Side-chain swaps in a minibinder against a bacterial Aha1-like domain

The target was the Activator of Hsp90 ATPase homologue 1/2-like C-terminal domain-containing protein from bacteria, and the starting design was a helical minibinder of 67 residues. Nothing here rests on a binding measurement: every structure and every outcome is a prediction.

Target sequence: MQIEGRTNRVELASVEIEQELTIAAPPAHVYDCYVNGISQWWSRDWVMGGPRTTEIVIEQQPGGRLLEVWEGGGGCLWAFVQSLSPGRMISFSIPEGVMWSGAGMFRLVFADAEDGNGTVLKLSHHCFNQYSEDAHSGYVEGWTELIGRRLKEHAEDRAVDNAVRPGGTLA

Starting design: FRERYRALKAILEELKEEYRHNEEGRHKTERAYFLVRVSQINKDPGIIESLLREAEELIEEARGLPP

The two are predicted to dock like this:
Amino acid sequence: MQIEGRTNRVELASVEIEQELTIAAPPAHVYDCYVNGISQWWSRDWVMGGPRTTEIVIEQQPGGRLLEVWEGGGGCLWAFVQSLSPGRMISFSIPEGVMWSGAGMFRLVFADAEDGNGTVLKLSHHCFNQYSEDAHSGYVEGWTELIGRRLKEHAEDRAVDNAVRPGGTLA
Amino acid sequence: FRERYRALKAILEELKEEYRHNEEGRHKTERAYFLVRVSQINKDPGIIESLLREAEELIEEARGLPP
Repeated sequence: MQIEGRTNRVELASVEIEQELTIAAPPAHVYDCYVNGISQWWSRDWVMGGPRTTEIVIEQQPGGRLLEVWEGGGGCLWAFVQSLSPGRMISFSIPEGVMWSGAGMFRLVFADAEDGNGTVLKLSHHCFNQYSEDAHSGYVEGWTELIGRRLKEHAEDRAVDNAVRPGGTLA
Repeated sequence: FRERYRALKAILEELKEEYRHNEEGRHKTERAYFLVRVSQINKDPGIIESLLREAEELIEEARGLPP
């Protein structure tokens, strides 16, 4: 199939989401809250196992797994770590078959705020597959709640204590 | 489906607060919310309808519980 224009390529429709927010905490702290605290700030509205889900784990190396762990030893895979730069960036490849996301990628960049006080967090989510406007709005709502509110509140609350703790059992 | 998603999410936000002290009610509400969110990104209208009906059933079951 050919597409008229400057190139002879087939374009596949995708959902592409870009969000940016400011968090009142240093980038390395926000990064640590994301990777080590995810079980504490992630919402139970967004887990496959519901009450059975005990933690969410990020294996922090290229090819590492982002896992939902269930009571009794089961669980599910959400993504693989594609690349990371500790304190500054982490990106994932999302395989087909994840229940709440199409296959694609997800990336977070933790940059210094322009005034030197805090973090500008840049979120990118790209899903291969044609999605409706409802799917796009659903992803936006999800990231707004999870990253825009829950991670932000978690990181800012812990910046007052000047301490960051490894993630544990999902709250 | 768009109006249905919005209506169900509004109900579920109220139920989350109402039943936060009733464990069974909270679990049903959380599960229903998850089903609504997953249906929103699904491609198949039959699957979407099935997920939304299950969510509505969980909402009705929760409403039968004490706060």

The design lay with its second helix across the target. Binder F34 rested on the target loop from D45 to M48 and on M99, while binder Q40 and I41 met the target helix around D134 to Y139, with I41 also reaching W100 and S101. From the binder's first helix, R2, K9 and K16 formed salt bridges to the target's E133 and D134, E141, and D45, respectively. Each candidate was built from, and compared with, the best design so far, called the template. Swaps always refer to binder residues.

1. The first candidate carried Y33->F + K43->E. Binder Y33 had lain against target D45, and K43 had only grazed target N129 and Q130. The pair underperformed badly in silico and was dropped. No reliable pose emerged. Losing a hydroxyl or adding negative charge near an acidic surface could have been responsible, but the effects could not be separated.

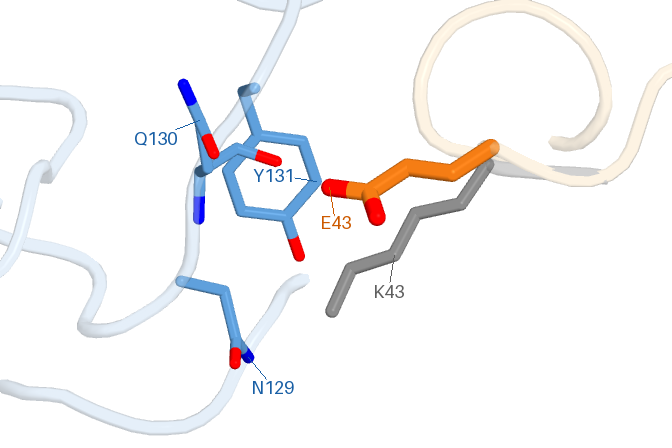
K43->E, laid onto the earlier pose near target N129, Q130 and Y131, with the old side chain gray, the new one orange and target residues blue. These views use one predicted model apiece and draw its polar contacts as dashes; the discussion ignores those that don't recur across predictions.

2. I11->E changed a helix 1 residue with no steady hold on the target. Predicted affinity increased, and this candidate became the template. E11 made no lasting contact either. Elsewhere, binder H27 settled against target R44 and D45, hydrogen bonding to the latter, while binder R2 and K16 lost their salt bridges. The benefit was presumably indirect, and the contacts did not reveal its cause.

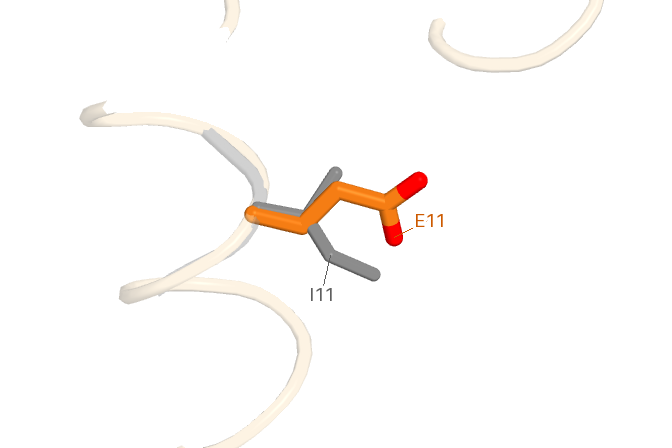
I11->E, with the old binder laid onto the new pose and no target residue near enough to draw.

3. F34->W enlarged the binder ring that sat on target W46, V47 and M48. Predicted affinity fell steeply, and F34 stayed. The complex could no longer be modelled with confidence, which suggested that the larger indole did not fit the space along this loop.

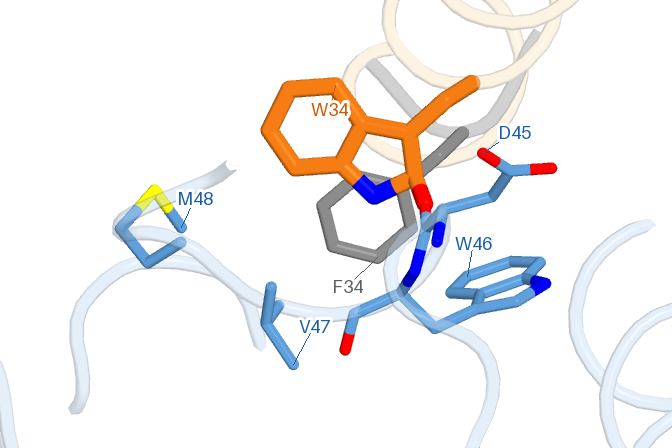
F34->W beside target D45, W46, V47 and M48.

4. R31->Q replaced a binder arginine that hydrogen bonded to the backbone of target V47 and M48. The candidate underperformed the template by a wide margin in silico and was discarded. It had no dependable pose. Glutamine can donate hydrogen bonds, but it is shorter and uncharged, and it probably could not engage the backbone carbonyls as arginine had.

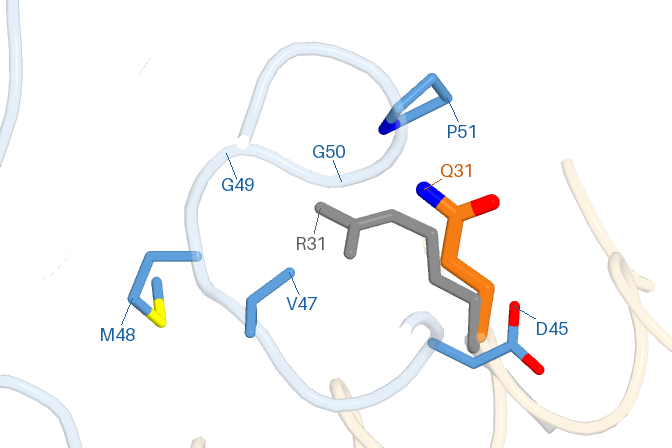
R31->Q, laid onto the earlier pose near target D45 and V47 through P51.

5. In E30->L + I41->L, two binder positions became leucine. E30 had touched target D45 and hydrogen bonded to W46, and I41 had packed against target W100, S101, A135 and Y139. Predicted affinity was lower, so neither swap was kept. L30 still touched D45 but made no bonds to W46, L41 lost A135, and binder R37 came away from W46. Either the loss of polarity or the altered branching might have mattered.

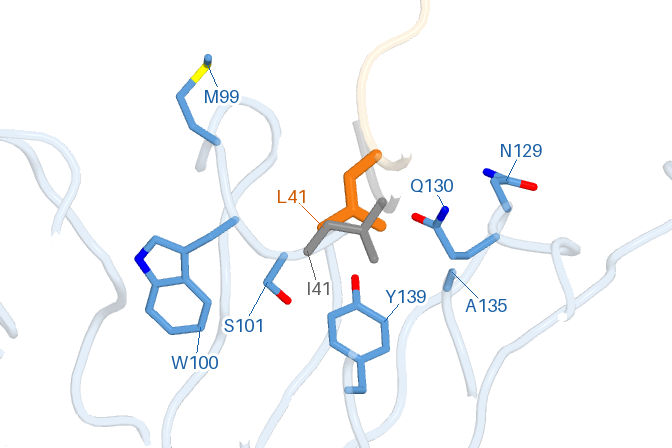
I41->L among target M99, W100, S101, N129, Q130, A135 and Y139.

6. R31->S put a small polar residue in place of the binder arginine bonded to the backbone of target V47 and M48. Predicted affinity decreased sharply, leaving the template unchanged. The binder found no convincing placement. Together with the glutamine result, this implied that polarity alone was insufficient and that arginine's reach or charged tip was needed.

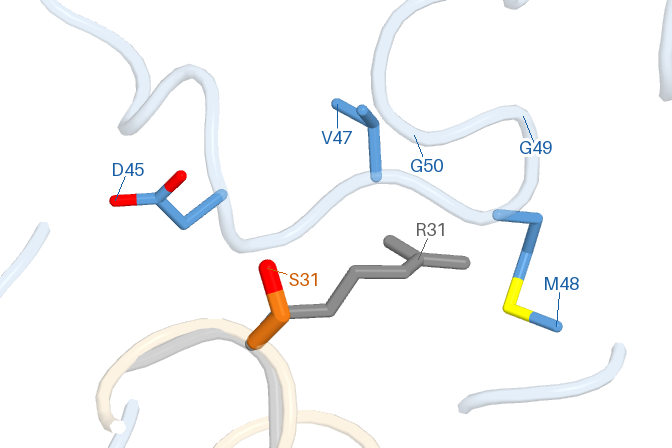
R31->S, laid onto the earlier pose near target D45 and V47 through G50.

7. F34->I exchanged the binder ring on target W46, V47 and M48 for a branched aliphatic group. Predicted affinity was far lower, and the swap was rejected. Again the pose was uncertain. Since both a larger and a smaller hydrophobic residue had fared poorly, the loop seemed to select for the size and flat shape of phenylalanine.

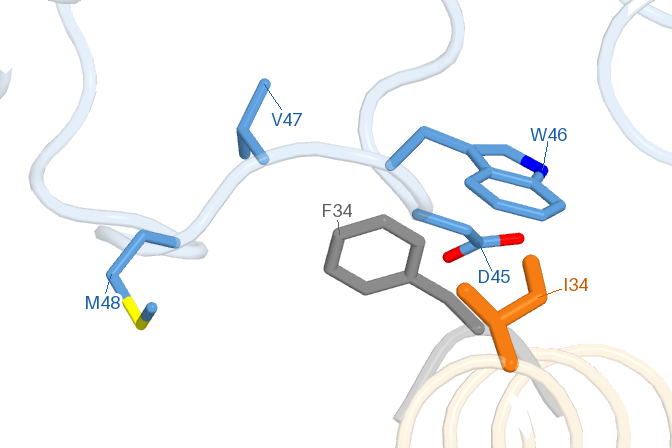
F34->I next to target D45, W46, V47 and M48.

8. H27->K altered a binder residue that packed against and hydrogen bonded to target R44 and D45. This candidate underperformed in silico and was set aside. K27 made no steady contact, and binder E30 lost its hold on target D45 and W46. Binder Y5 and K9 gained interactions with target D134, as did binder R37 with target E141, but these did not compensate. A compact imidazole probably suited the spot better than a flexible cation near target R44.

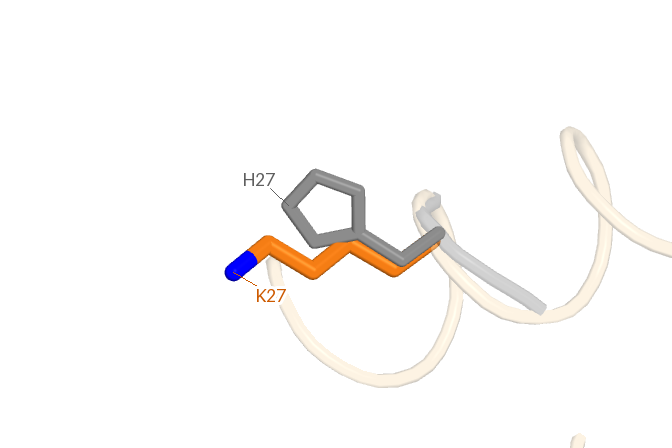
H27->K, with the old binder laid onto the new pose and no target residue within drawing range.

9. R37->I removed a binder arginine that leaned on target W46 and hydrogen bonded to the backbone of G138. The candidate outperformed the template in silico and took its place. I37 packed against target W46, G138 and E141. Binder Y33 now also reached E141, while binder R2 regained a salt bridge to target D134 and Q40 bonded to target S137. Glycine leaves a helix surface exposed, and a compact nonpolar group probably filled the space between G138 and W46 better than arginine had.

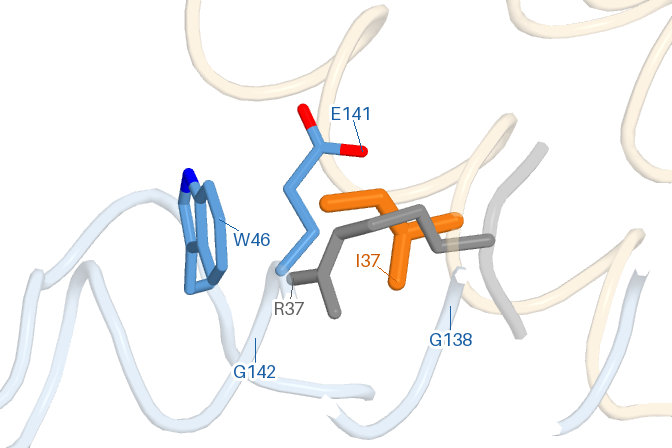
R37->I with target W46, G138, E141 and G142.

10. K43->R changed a binder loop residue that touched target Q130 and hydrogen bonded to the backbone of N129. Predicted affinity was essentially unchanged, and the template stood. R43 formed a salt bridge with target E96 instead. Binder Y5 and R6 picked up target D134, Y33 moved from target E141 to W46, and E30 lost its backbone bond to W46. These gains and losses apparently balanced.

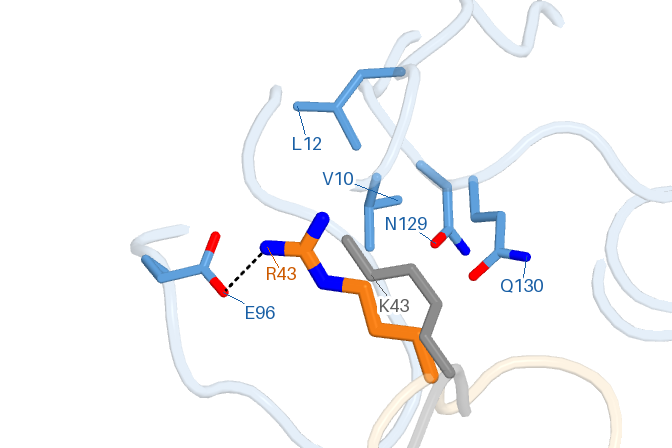
K43->R near target V10, L12, E96, N129 and Q130.

11. E30->D shortened the binder acid that touched target D45 and bonded to W46 through both backbone and side chain. The candidate performed about as well as the template in silico and was not adopted. D30 kept the packing and the backbone bond but lost the side-chain bond, and its charge lay close to that of D45. Binder N42 gained a bond to the backbone of target M99, while Y33 left target E141. The glutamate's side-chain bond thus appeared dispensable.

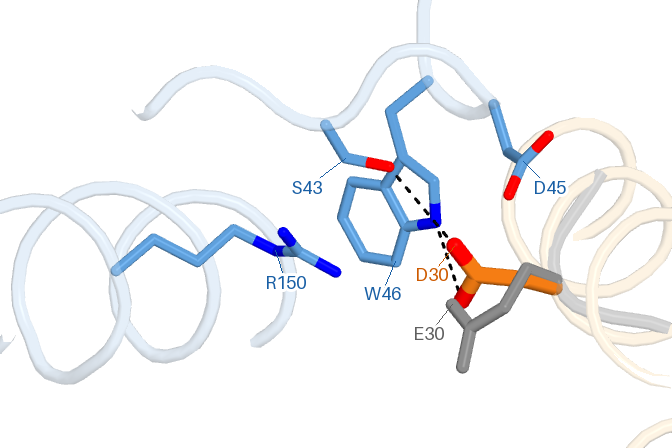
E30->D near target S43, D45, W46 and R150.

12. K9->Y replaced the binder lysine that formed a salt bridge with target E141. A large decrease in predicted affinity followed, and K9 was retained. Y9 found no steady partner and the pose shifted, breaking links from binder R2, E30 and R31 to target D134, W46 and M48, respectively. A flexible cation facing the acidic helix probably helped position the whole binder, although tyrosine's bulk may also have interfered.

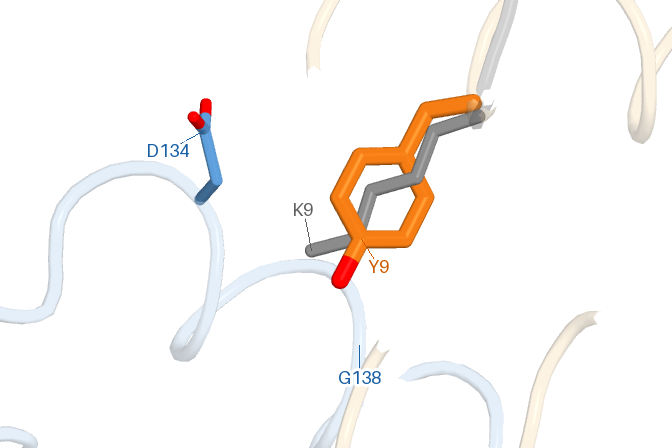
K9->Y near target D134 and G138, with the old binder laid onto the new pose.

13. E30->M put a nonpolar chain where the binder glutamate had touched target D45 and hydrogen bonded to W46. Predicted affinity decreased, and the candidate went no further. M30 packed on both residues without bonding to either. Binder K16 replaced K9 as the partner of target E141, and binder Q40 lost its bonds to target D134 and S137. Aspartate had been tolerated whereas both nonpolar candidates had lost the backbone bond to W46, so an acidic residue may have helped seat this part of the helix.

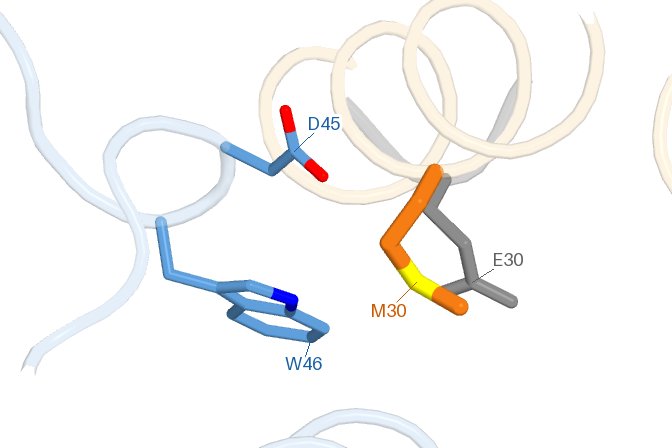
E30->M beside target D45 and W46, with the old binder laid onto the new pose.

14. Q40->E introduced a charge where the binder glutamine had packed on target D134 and G138 and hydrogen bonded to D134, A135 and S137. Little changed in predicted affinity, so the template remained. E40 kept only its packing on D134, with their like charges close together. Binder K9 left target E141 for the backbone of D134, and binder R6 formed a salt bridge to D134. This rearrangement may have offset the lost bonds.

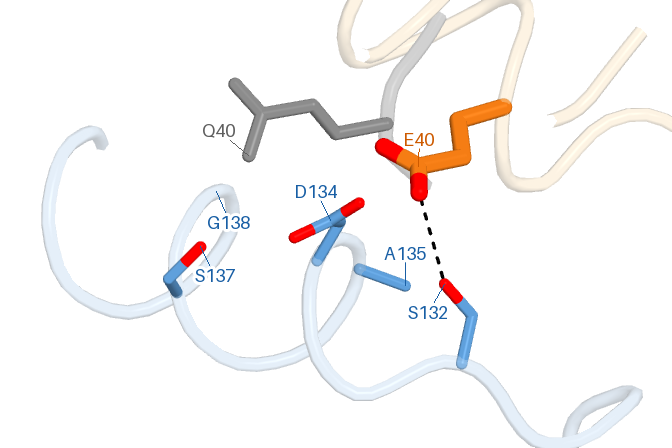
Q40->E with target S132, D134, A135, S137 and G138.

15. R2->N removed the binder charge paired with target D134. The candidate was roughly level with the template in silico and was not carried forward. N2 hydrogen bonded to the same aspartate, suggesting that a neutral donor was enough at this end of the helix.

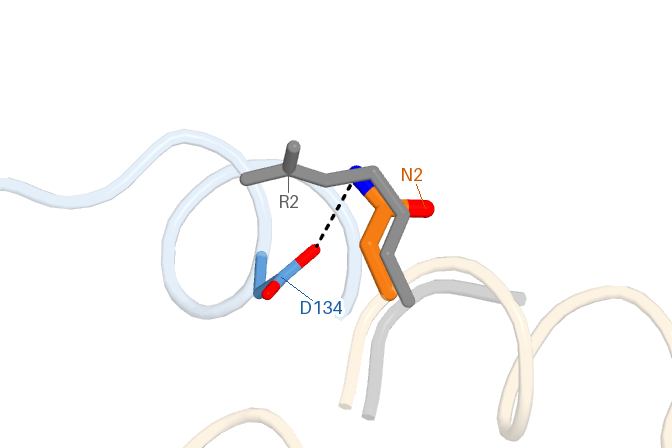
R2->N beside target D134.

16. S39->A + G46->R changed binder residues in helices 2 and 3, neither of which had steadily touched the target. Predicted affinity was higher, and the pair entered the template. Both new residues also stayed clear of the target, although binder I41 gained packing on target A135. Alanine and arginine favor helices more than serine and glycine do, so a steadier fold was a plausible cause, but neither swap could be credited alone.

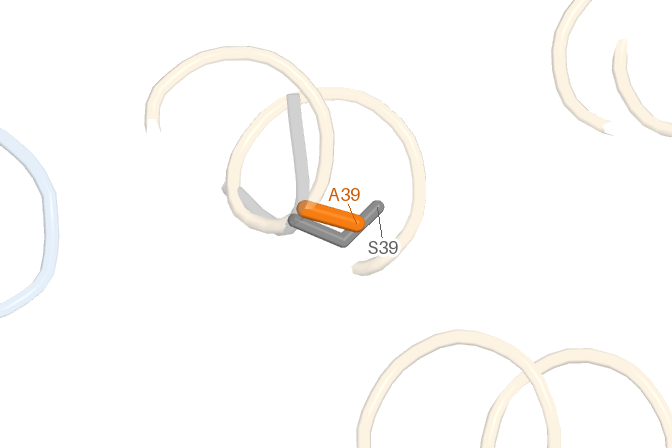
S39->A, with no target residue close enough to be drawn.

17. G25->A + K43->R combined a swap at binder G25, which had no steady target contact, with one at binder K43, which rested on target Q130. Predicted affinity barely moved, and the template was kept. A25 stayed out of the interface, while R43 touched Q130 and bonded to the backbone of target N129. As before, arginine seemed an equivalent substitute for lysine.

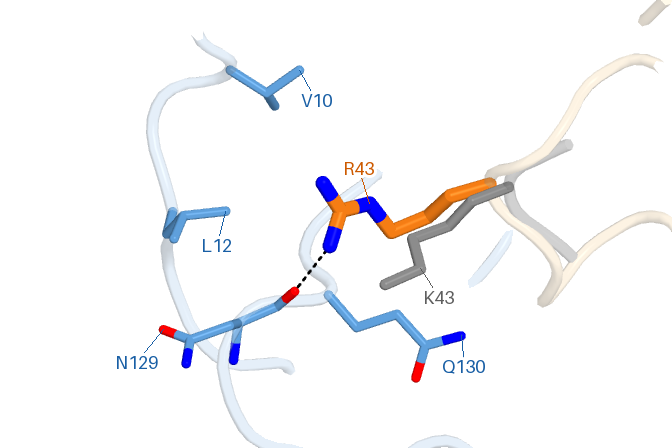
K43->R alongside target V10, L12, N129 and Q130.

The best design was candidate 16, carrying I11->E + R37->I + S39->A + G46->R. It far outperformed the starting design in silico, and its interface was modelled with confidence. Of its new residues, only I37 made steady contact with the target.

Final design: FRERYRALKAELEELKEEYRHNEEGRHKTERAYFLVIVAQINKDPRIIESLLREAEELIEEARGLPP

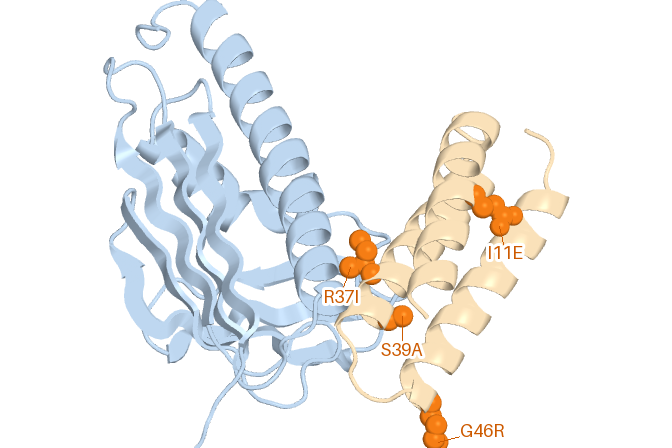
The whole final complex, with the target pale blue, the binder pale orange and the side chains that differ from the start as orange spheres.

Against the target loop from D45 to M48, the predictions favored a binder with phenylalanine at 34 for packing, arginine at 31 for backbone hydrogen bonds, histidine at 27 and an acidic residue at 30. Between target W46 and G138, they preferred isoleucine to arginine at binder position 37. Binder I41 covered target W100, A135, G138 and Y139, and binder Y33 met target E141, but neither was tested alone.

Along the target's acidic helix, the predictions favored lysine at binder position 9, facing E141. They were more permissive at the other polar sites, accepting arginine or asparagine at binder position 2, glutamine or glutamate at 40, and lysine or arginine at 43. The changes to avoid, by these predictions, were resizing the binder's F34, shortening R31, and placing lysine at 27, a nonpolar chain at 30 or tyrosine at 9, as well as combining phenylalanine at 33 with glutamate at 43.